Biochemist: What is the target, and where is the site?

Structural biologist: It is oligoribonuclease, an enzyme that degrades very short RNAs. The site spans an acidic pocket, its aromatic rim, and a helix and loop bearing basic and hydrophobic side chains.

Biochemist: The target sequence is: MPAEQNLIWVDLEMTGLVPEEHRVIEIATIVTDSALNELAQGPVLAIHQSDAELSKMDEWNVNTHTGSGLVDRVKSSGLDEGAAVSETLAFLKEWVSAGASPMCGNSICQDRRFMARHMPELEAYFHYRNLDVSTLKILANLWRPDLPRAPKTGTHQALEDIRESIVELRHYREHFIRVN

Our starting nanobody is: QVQLVESGGGLVQPGGSLRLSCAASGFEEYGLRIESMGWFRQAPGQGLEAVAAISVLLGITYYADSVKGRFTISRDNSKNTLYLQMNSLRAEDTAVYYCAAEAVYRYDDKYDTDYWGQGTLVTVSS

This is the structural model for those sequences.
């Protein structure tokens, strides 16, 4: 692949698992080149949601998003979904042409379902394909269960979660995937 | 409450057999999905050693070289229980055996976390 083919990495945080019932509360992006070198860090945006929407979180989401400080950032944020889309698109347009990059991340189809429902203009900016690192995780667990796991920091911070996905894909490139 | 509880440890003579069990509870209620389970052991003065593991999705197993052919890992899907059948036990199998599970919030493996039991002692001695 040409070195100029850039990849958009995404992390969404949500109030739950059901796009029809739950909302996006954070979005972060990173752009890499095709060799997985980080080229640019996008804005990290907490998206305001009402107390009624936040009350729909189950115990796991309440514990996780309160513990990371995200709930407080969401409550105090002045950004709605449309503003978050605009800021994210402004960043992406500087680095990647419309439709050129798949959506990259772990379990990224779930993020994409939420984005398609709540942020359709942003979702449409991606190529229709996904680069889902979790597919390689499944295969590694099936075919190389002896493979050590990629290191994780466990911070639950959006940019670090994205960087962990990139590190995980590099780990599989180095130790699991062979190019002949 | 999420927990793993081991049982089945004890004292056994060389050449004997034991079956360890690990009951997993509270995971689904807390929103967690177990992706894999395994047995680890720690002998006195030694580091933690992976003994055997099983992938929940396809049931693919891993065994440490030191236990291949003697130990069998299995899982009862209906009871969410992991087993380790240990045959032809040797003195060097003496250790505290820990059950472990890798679990994620539903299908979001960005938050995968390891869970551990408290351990069960296996002593192989004449």
């Amino acid at each position: 692949m040409p070195a100029e083919q850039n990849l958009i990495w995404v992390d969404l945080e949500m109030t739950g698992l059901v796009p029809e019932e739950h909302r996006v509360i954070e979005i972060a992006t990173i752009v890499t080149d095709s060799a997985l070198n980080e080229l640019a860090q996008g804005p990290v945006l907490a998206i305001h949601q009402s107390d009624a929407e936040l009350s729909k979180m189950d115990e796991w989401n309440v514990n996780t998003h309160t513990g990371s400080g995200l709930v407080d950032r969401v409550k105090s944020s002045g950004l709605d979904e449309g503003a978050a889309v605009s800021e994210t698109l402004a960043f992406l347009k500087e680095w990647v042409s419309a439709g050129a990059s798949p959506m990259c991340g772990n379990s990224i189809c779930q993020d994409r379902r939420f984005m398609a429902r709540h942020m359709p203009e942003l979702e449409a900016y991606f190529h229709y394909r996904n680069l889902d690192v979790s597919t390689l995780k499944i295969l590694a667990n099936l075919w190389r269960p002896d493979l050590p796991r990629a290191p994780k920091t466990g911070t639950h911070q959006a940019l670090e979660d994205i960087r962990e996905s990139i590190v995980e894909l590099r780990h599989y490139r180095e130790h699991f995937i062979r190019v002949n | 409450q999420v927990q793993l509880v081991e049982s089945g440890g004890g004292l056994v003579q060389p050449g004997g057999s034991l079956r360890l069990s690990c009951a997993a509870s509270g995971f689904e209620e807390y929103g967690l999905r177990i992706e894999s389970m395994g047995w680890f052991r720690q002998a006195p003065g030694q580091g933690l050693e992976a003994v055997a593991a099983i992938s929940v999705l396809l049931g693919i197993t891993y065994y440490a070289d030191s236990v291949k052919g003697r130990f069998t890992i299995s899982r009862d899907n209906s009871k969410n229980t992991l087993y380790l059948q240990m045959n032809s036990l040797r003195a060097e199998d003496t250790a505290v055996y820990y059950c472990a599970a890798e679990a994620v919030y539903r299908y979001d493996d960005k938050y995968d976390t390891d869970y551990w039991g408290q351990g069960t002692l296996v002593t192989v001695s004449s």

Structural biologist: Numbering is sequential along each chain, with no antibody scheme. Every structure and binding effect here is computed, not measured.

Biochemist: The first step is L32I, S55T, Y62N and E102G. Binder Leu32 grazes target Trp60, Ser55 has no steady partner, and Tyr62 and Glu102 meet target Asp146 and Arg149, respectively. Gain, loss, or wash?

Structural biologist: A predicted loss. The variant has no reliable placement, so contacts cannot explain why.

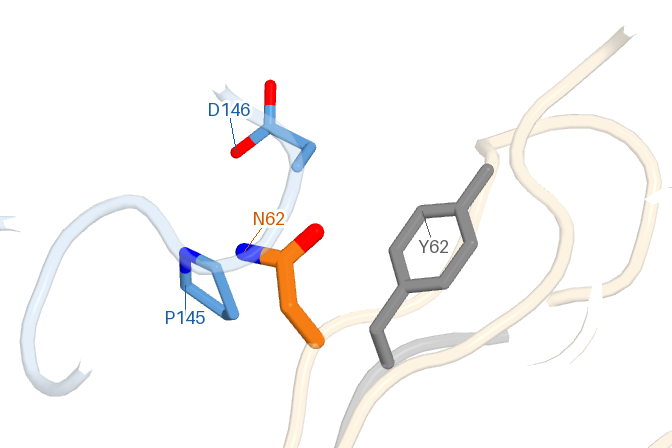
Y62N near target Pro145 and Asp146, with the old side chain gray, the new orange and target residues blue. Dashes in these pictures mark polar contacts in a single prediction; a bond that most other predictions lack is treated as absent in the text.

Biochemist: Binder Asp109 and Asp112 both form salt bridges with target Lys137, the latter also with Lys152. Would D109S with D112S improve on the incumbent?

Structural biologist: No, they are predicted to be roughly equal. The serines hydrogen-bond to target Ser107 and Lys152, perhaps compensating for the lost bridges. The starting design stays.

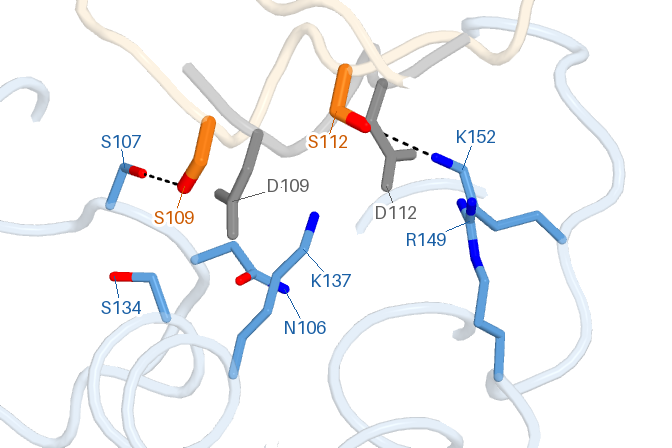
D109S and D112S near target Ser107, Lys137 and Lys152.

Biochemist: L58T, Y105L, R106N and D114N replace residues touching target Leu142, Trp60, Leu17 and Arg149, respectively. Is this a stronger binder?

Structural biologist: No, it is predicted to be weaker. No dependable complex emerges, leaving the cause open.

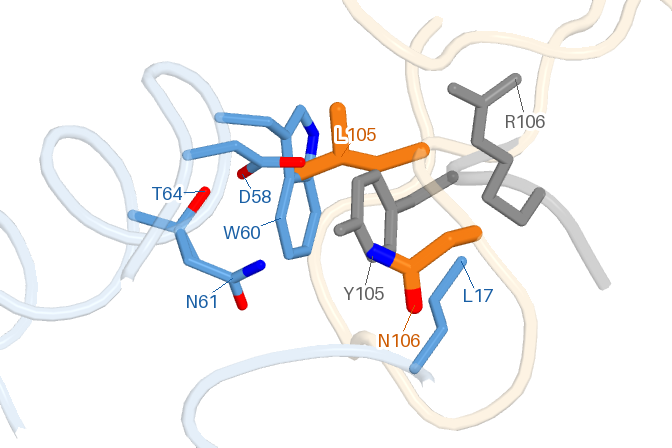
Y105L and R106N overlaid on the earlier pose, near target Leu17 and Trp60.

Biochemist: Binder Glu102 pairs with target Arg149, while binder Thr113 has no steady contact. Should E102K with T113Y be avoided?

Structural biologist: No, predicted binding improves, and both carry forward. Lys102 hydrogen-bonds to the target's Leu147 backbone and lies against Arg149, which binder Tyr113 only brushes. The binder shifts, losing its Tyr30 contacts but linking Glu35 to target Asn141. The new hydrogen bonds may outweigh the lost salt bridge.

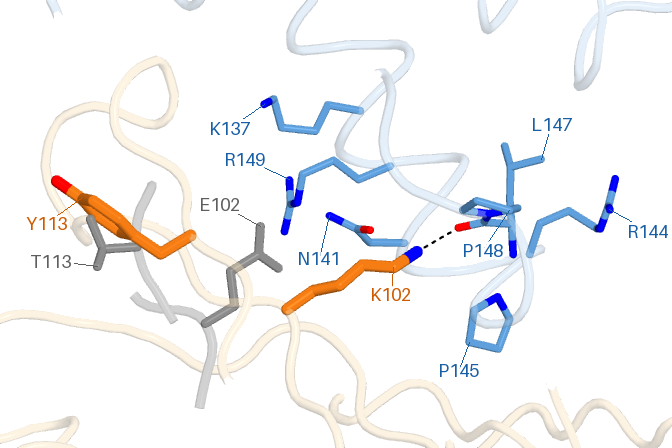
E102K and T113Y near target Asn141, Leu147 and Arg149.

Biochemist: Binder Arg33 has no steady partner, while Leu58 and Ile60 rest on target Leu142 and Trp143. If I introduce R33E, L58G and I60N, does binding go down?

Structural biologist: No, it rises sharply in the prediction, making this the incumbent. Asn60 hydrogen-bonds to the backbone of target Leu142, which Gly58 hardly touches. Binder Glu33 stays unengaged, and Glu35 gains a bridge to target Arg149. An amide may suit that exposed backbone, though no replacement is isolated.

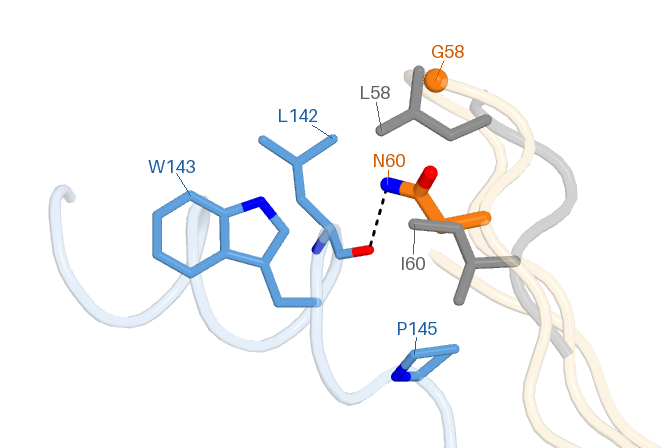
I60N and L58G near target Leu142 and Trp143.

Biochemist: Next come Y111P, D112N and D114W. Tyr111 sits against target Trp60, Thr64 and His156, and both aspartates pair with target Arg149. Gain, loss, or wash?

Structural biologist: A large predicted loss, with no trustworthy pose. Removing an aromatic contact and two complementary charges could be responsible.

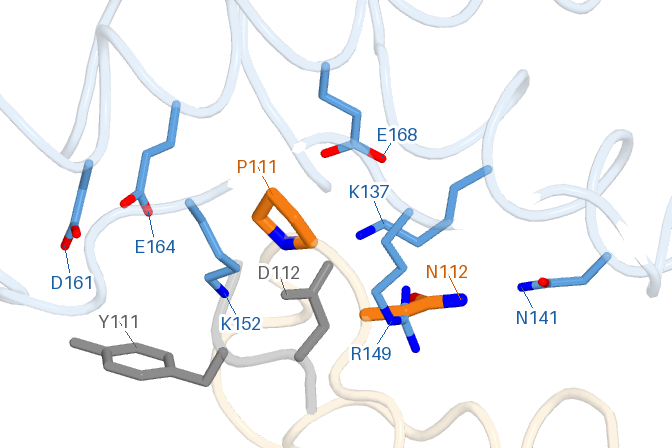
Y111P and D112N overlaid on the earlier pose, near target Lys137, Arg149 and Lys152.

Biochemist: Would S36Y, V104E and K110W be an improvement? Ser36 touches target Pro145, Val104 skims target Lys137 and Arg149, and Lys110 bridges to target Asp11 and Glu13.

Structural biologist: No, a big predicted setback. The binder shifts, Tyr36 makes little contact, and Glu104 pairs with target Lys137. Trp110 meets target Asn106, Asp161 and Glu164, but probably cannot substitute for a positive charge among those acids.

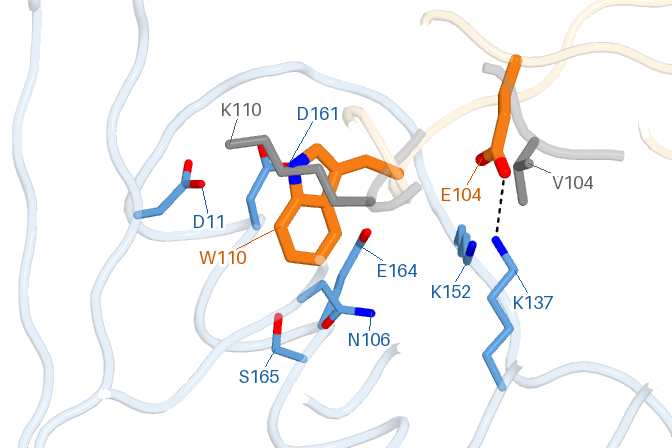
K110W and V104E near target Asp11, Lys137 and Asp161.

Biochemist: Binder Ser55 touches target Leu142, and binder Tyr111 lines the aromatic rim. Do S55N and Y111T give a stronger binder?

Structural biologist: No, a far weaker one, as modelled. Asn55 hydrogen-bonds to the target's Asn141 backbone, but Thr111 only grazes target Gly154 and His156. Threonine seems too short to span the rim.

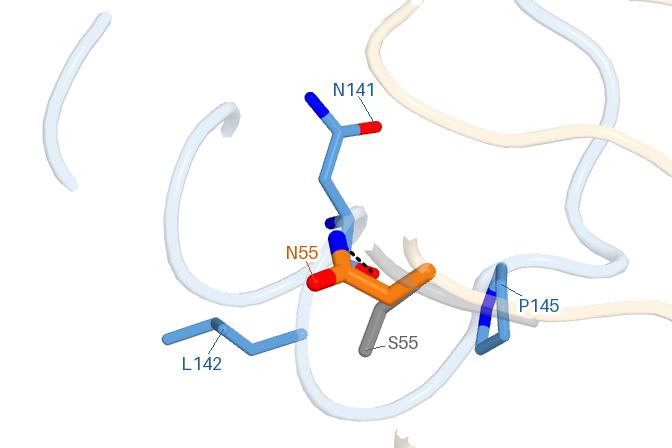
S55N near target Asn141 and Leu142.

Biochemist: Should G58L, N60T and Y111F be avoided? Gly58 brushes target Leu142, Asn60 bonds to its backbone, and Tyr111 contacts target Trp60, Thr64 and His156.

Structural biologist: As a set, yes: predicted binding drops. Leu58 regains its packing and Thr60 keeps the backbone bond, but Phe111 loses target Thr64, and binder Lys110 loses its bridge to target Glu13. The tyrosine hydroxyl may help seat the loop.

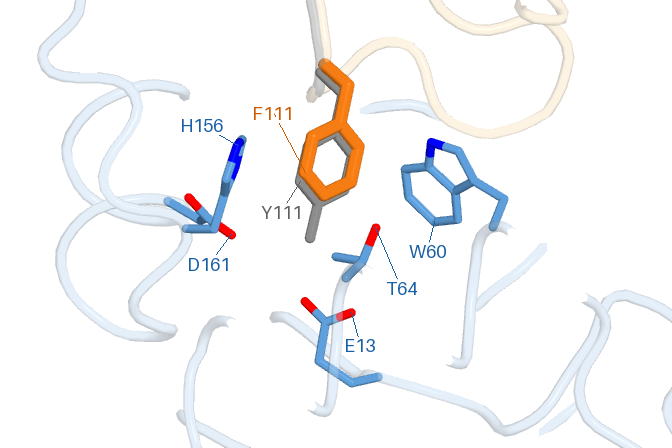
Y111F near target Trp60, Thr64 and His156.

Biochemist: If I introduce S55M, K102T, Y105M and Y111T, does binding fall? Ser55 touches target Leu142, Lys102 hydrogen-bonds to target Asn141, Pro145 and Leu147, and both tyrosines contact target Trp60.

Structural biologist: Yes, it is predicted to fall steeply. In a shifted pose, the methionines meet target Pro145 and Trp60, Thr102 only rests on target Arg149, and Thr111 scarcely reaches the rim. Lost hydrogen bonds and aromatic packing probably both count.

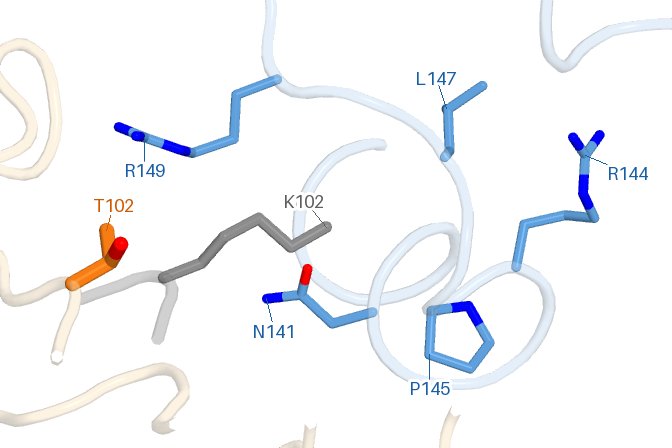
K102T near target Asn141, Leu147 and Arg149.

Biochemist: Consider E35Y, Y107G and D112E. Glu35 engages target Asn141 and Arg149, Tyr107 covers target Leu17, and Asp112 bridges to target Lys137, Arg149 and Lys152. Gain, loss, or wash?

Structural biologist: A heavy computed loss. The charge at binder position 112 survives, but without a credible pose the cause is unresolved.

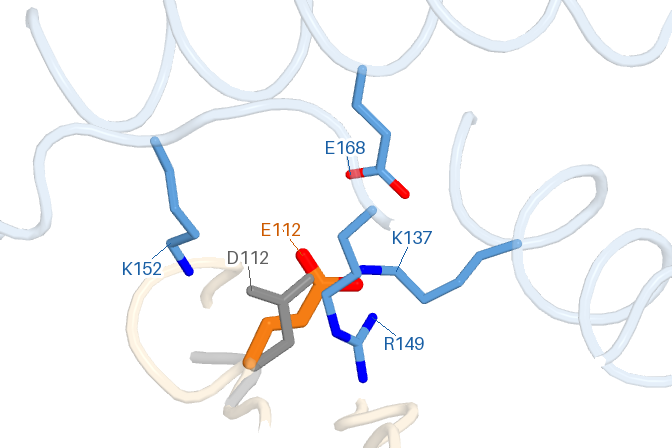
D112E overlaid on the earlier pose, near target Lys137, Arg149 and Lys152.

Biochemist: Would S55T, N60T, Y105G and K110F beat the incumbent? Ser55 and Asn60 contact target Leu142, Tyr105 leans on target Trp60, and Lys110 occupies the acidic pocket.

Structural biologist: No, the prediction is much worse. Thr55 meets target Pro145, while Thr60 and Gly105 hold nothing steadily. Phe110 lies against target His156 and Asp161 without salt bridges, again suggesting that the pocket prefers a cation.

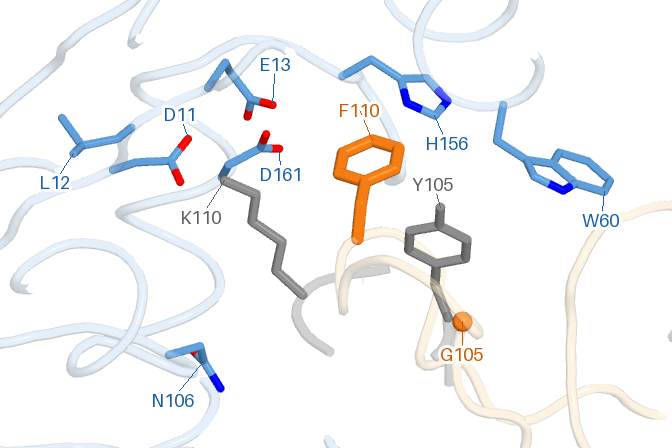
K110F and Y105G near target Asp11, Glu13 and Trp60.

Biochemist: Do S36T, L57I, V104Q and D114H strengthen binding? Ser36 and Leu57 touch target Pro145 and Leu142, Val104 skims target Lys137 and Arg149, and Asp114 pairs with that arginine.

Structural biologist: Yes, predicted binding is stronger, and all four carry forward. Thr36 contacts target Asn141 as well as Pro145, Ile57 keeps target Leu142, Gln104 remains peripheral, and His114 rests on target Arg149. That arginine loses its bridges to binder positions 35 and 114 but gains a backbone hydrogen bond with binder Asp112. A closer fit may explain the gain.

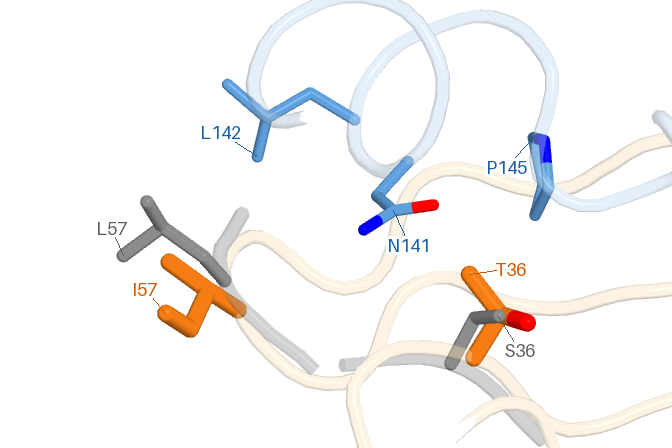
S36T and L57I near target Asn141, Leu142 and Pro145.

Biochemist: Should I avoid D109F, Y111T and Y113T? Asp109 bonds to target Ser107, Ser134 and Lys137, Tyr111 lines the rim, and Tyr113 brushes target Arg149 and His156.

Structural biologist: Yes, computed binding drops. Phe109 finds target Met14 and Leu17, and Thr113 makes a backbone hydrogen bond with target Arg149, but Thr111 has no steady partner. The new contacts apparently cannot repay those lost.

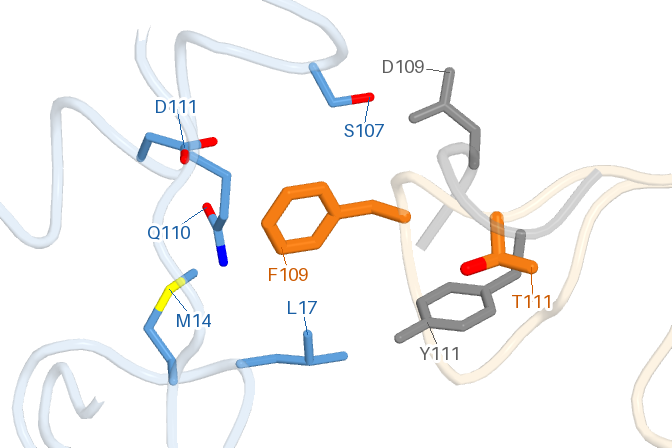
D109F and Y111T near target Met14, Leu17 and Ser107, with the old binder overlaid on the new pose.

Biochemist: Binder Ala53 and Tyr62 touch target Asp146, and binder Tyr105 meets target Trp60. With A53R, Y62R and Y105K, does binding go down?

Structural biologist: Yes, a large drop is predicted. Arg53 bonds to the target's Pro145 backbone, Arg62 barely reaches target Asp146, and Lys105 keeps target Trp60. The binder shifts and loses packing at Thr36 and Ser55, perhaps because the arginines crowd this face.

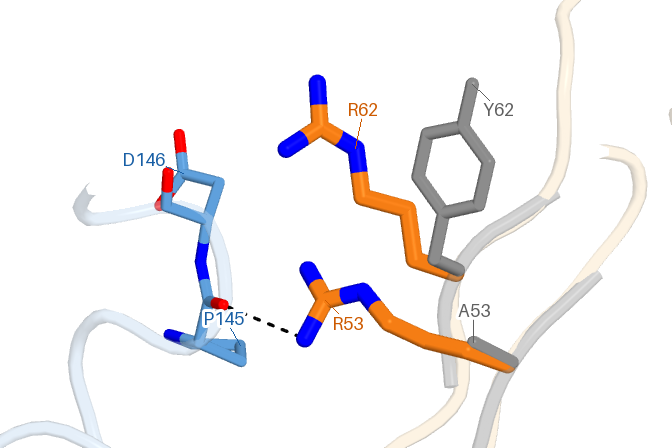
A53R and Y62R near target Pro145 and Asp146, with the old binder overlaid on the new pose.

Biochemist: What about Y62E with Y111W? Tyr62 rests on target Asp146, and Tyr111 on target Trp60 and His156. Gain, loss, or wash?

Structural biologist: A large modelled loss. The pose moves, Glu62 only grazes target Pro145, and Trp111 trades target Trp60 for Thr153 and Gly154. Repulsion from target Asp146 and an oversized ring are plausible causes.

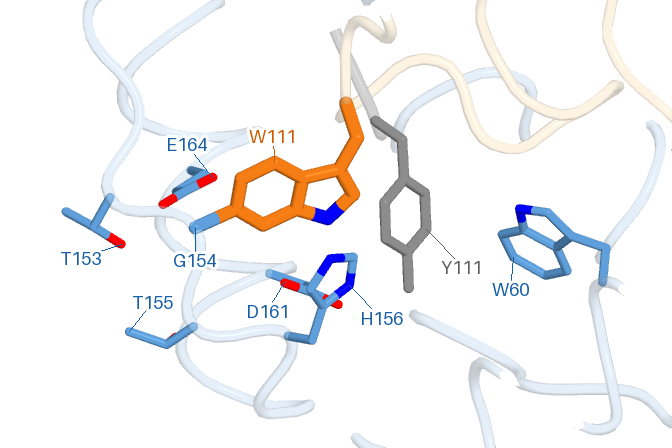
Y111W near target Trp60, Thr153 and His156.

Biochemist: Would I54L, S55N, Y111E and D112P improve on the incumbent? Ile54 brushes target Pro145, Ser55 touches target Leu142, Tyr111 lines the rim, and Asp112 bridges the basic patch.

Structural biologist: No, predicted binding is far worse, with no convincing pose. Losing the ring and constraining the loop with proline might both hurt.

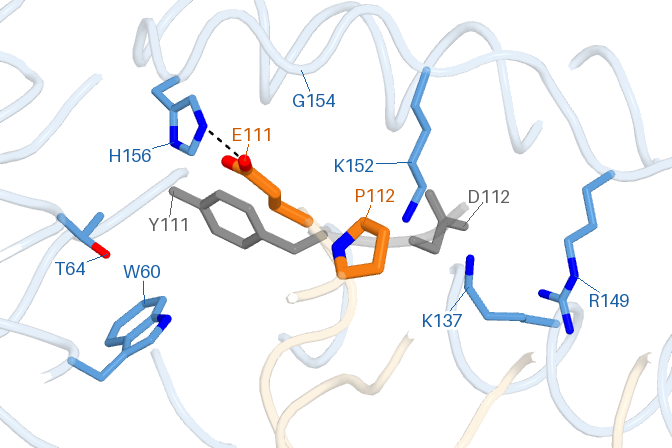
Y111E and D112P near target Trp60, Arg149 and His156.

Biochemist: Which design comes out best?

Structural biologist: The one carrying R33E, S36T, L57I, L58G, I60N, E102K, V104Q, T113Y and D114H. It is predicted to bind far better than the start, with a confidently modelled interface.

Its sequence is: QVQLVESGGGLVQPGGSLRLSCAASGFEEYGLEIETMGWFRQAPGQGLEAVAAISVIGGNTYYADSVKGRFTISRDNSKNTLYLQMNSLRAEDTAVYYCAAKAQYRYDDKYDYHYWGQGTLVTVSS

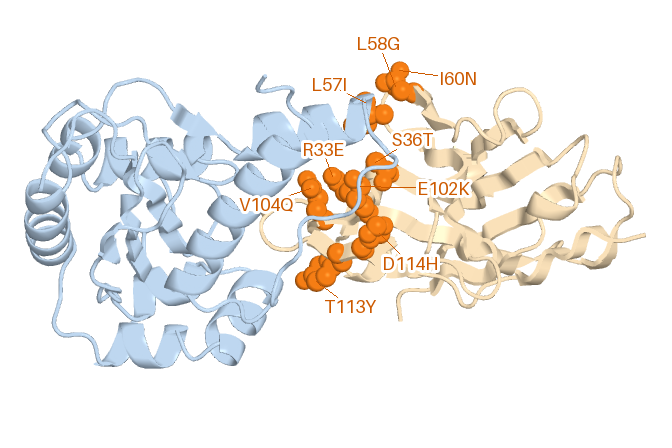
The whole final complex, with the target pale blue, the binder pale orange and side chains differing from the start as orange spheres.

Biochemist: So what does this target want from a binder?

Structural biologist: In the binder's CDR3, the predictions favor lysine at 110 for target Asp11 and Glu13, tyrosine at 111 for target Trp60 and His156, and tyrosines at 105 and 107 for target Trp60 and Leu17. Binder Asp109 and Asp112 complement the basic patch, although serines do about as well in the starting design.

Along target residues 141 to 147, they favor hydrogen-bond donors, binder Asn60 and Lys102, with compact packing from Thr36, Ala53, Ser55 and Ile57. They disfavor aromatics at binder position 110, charges at 62, added bulk at 53 or 55, and every replacement tried for Tyr111. Because the replacements always come in groups, each single-position preference remains an inference.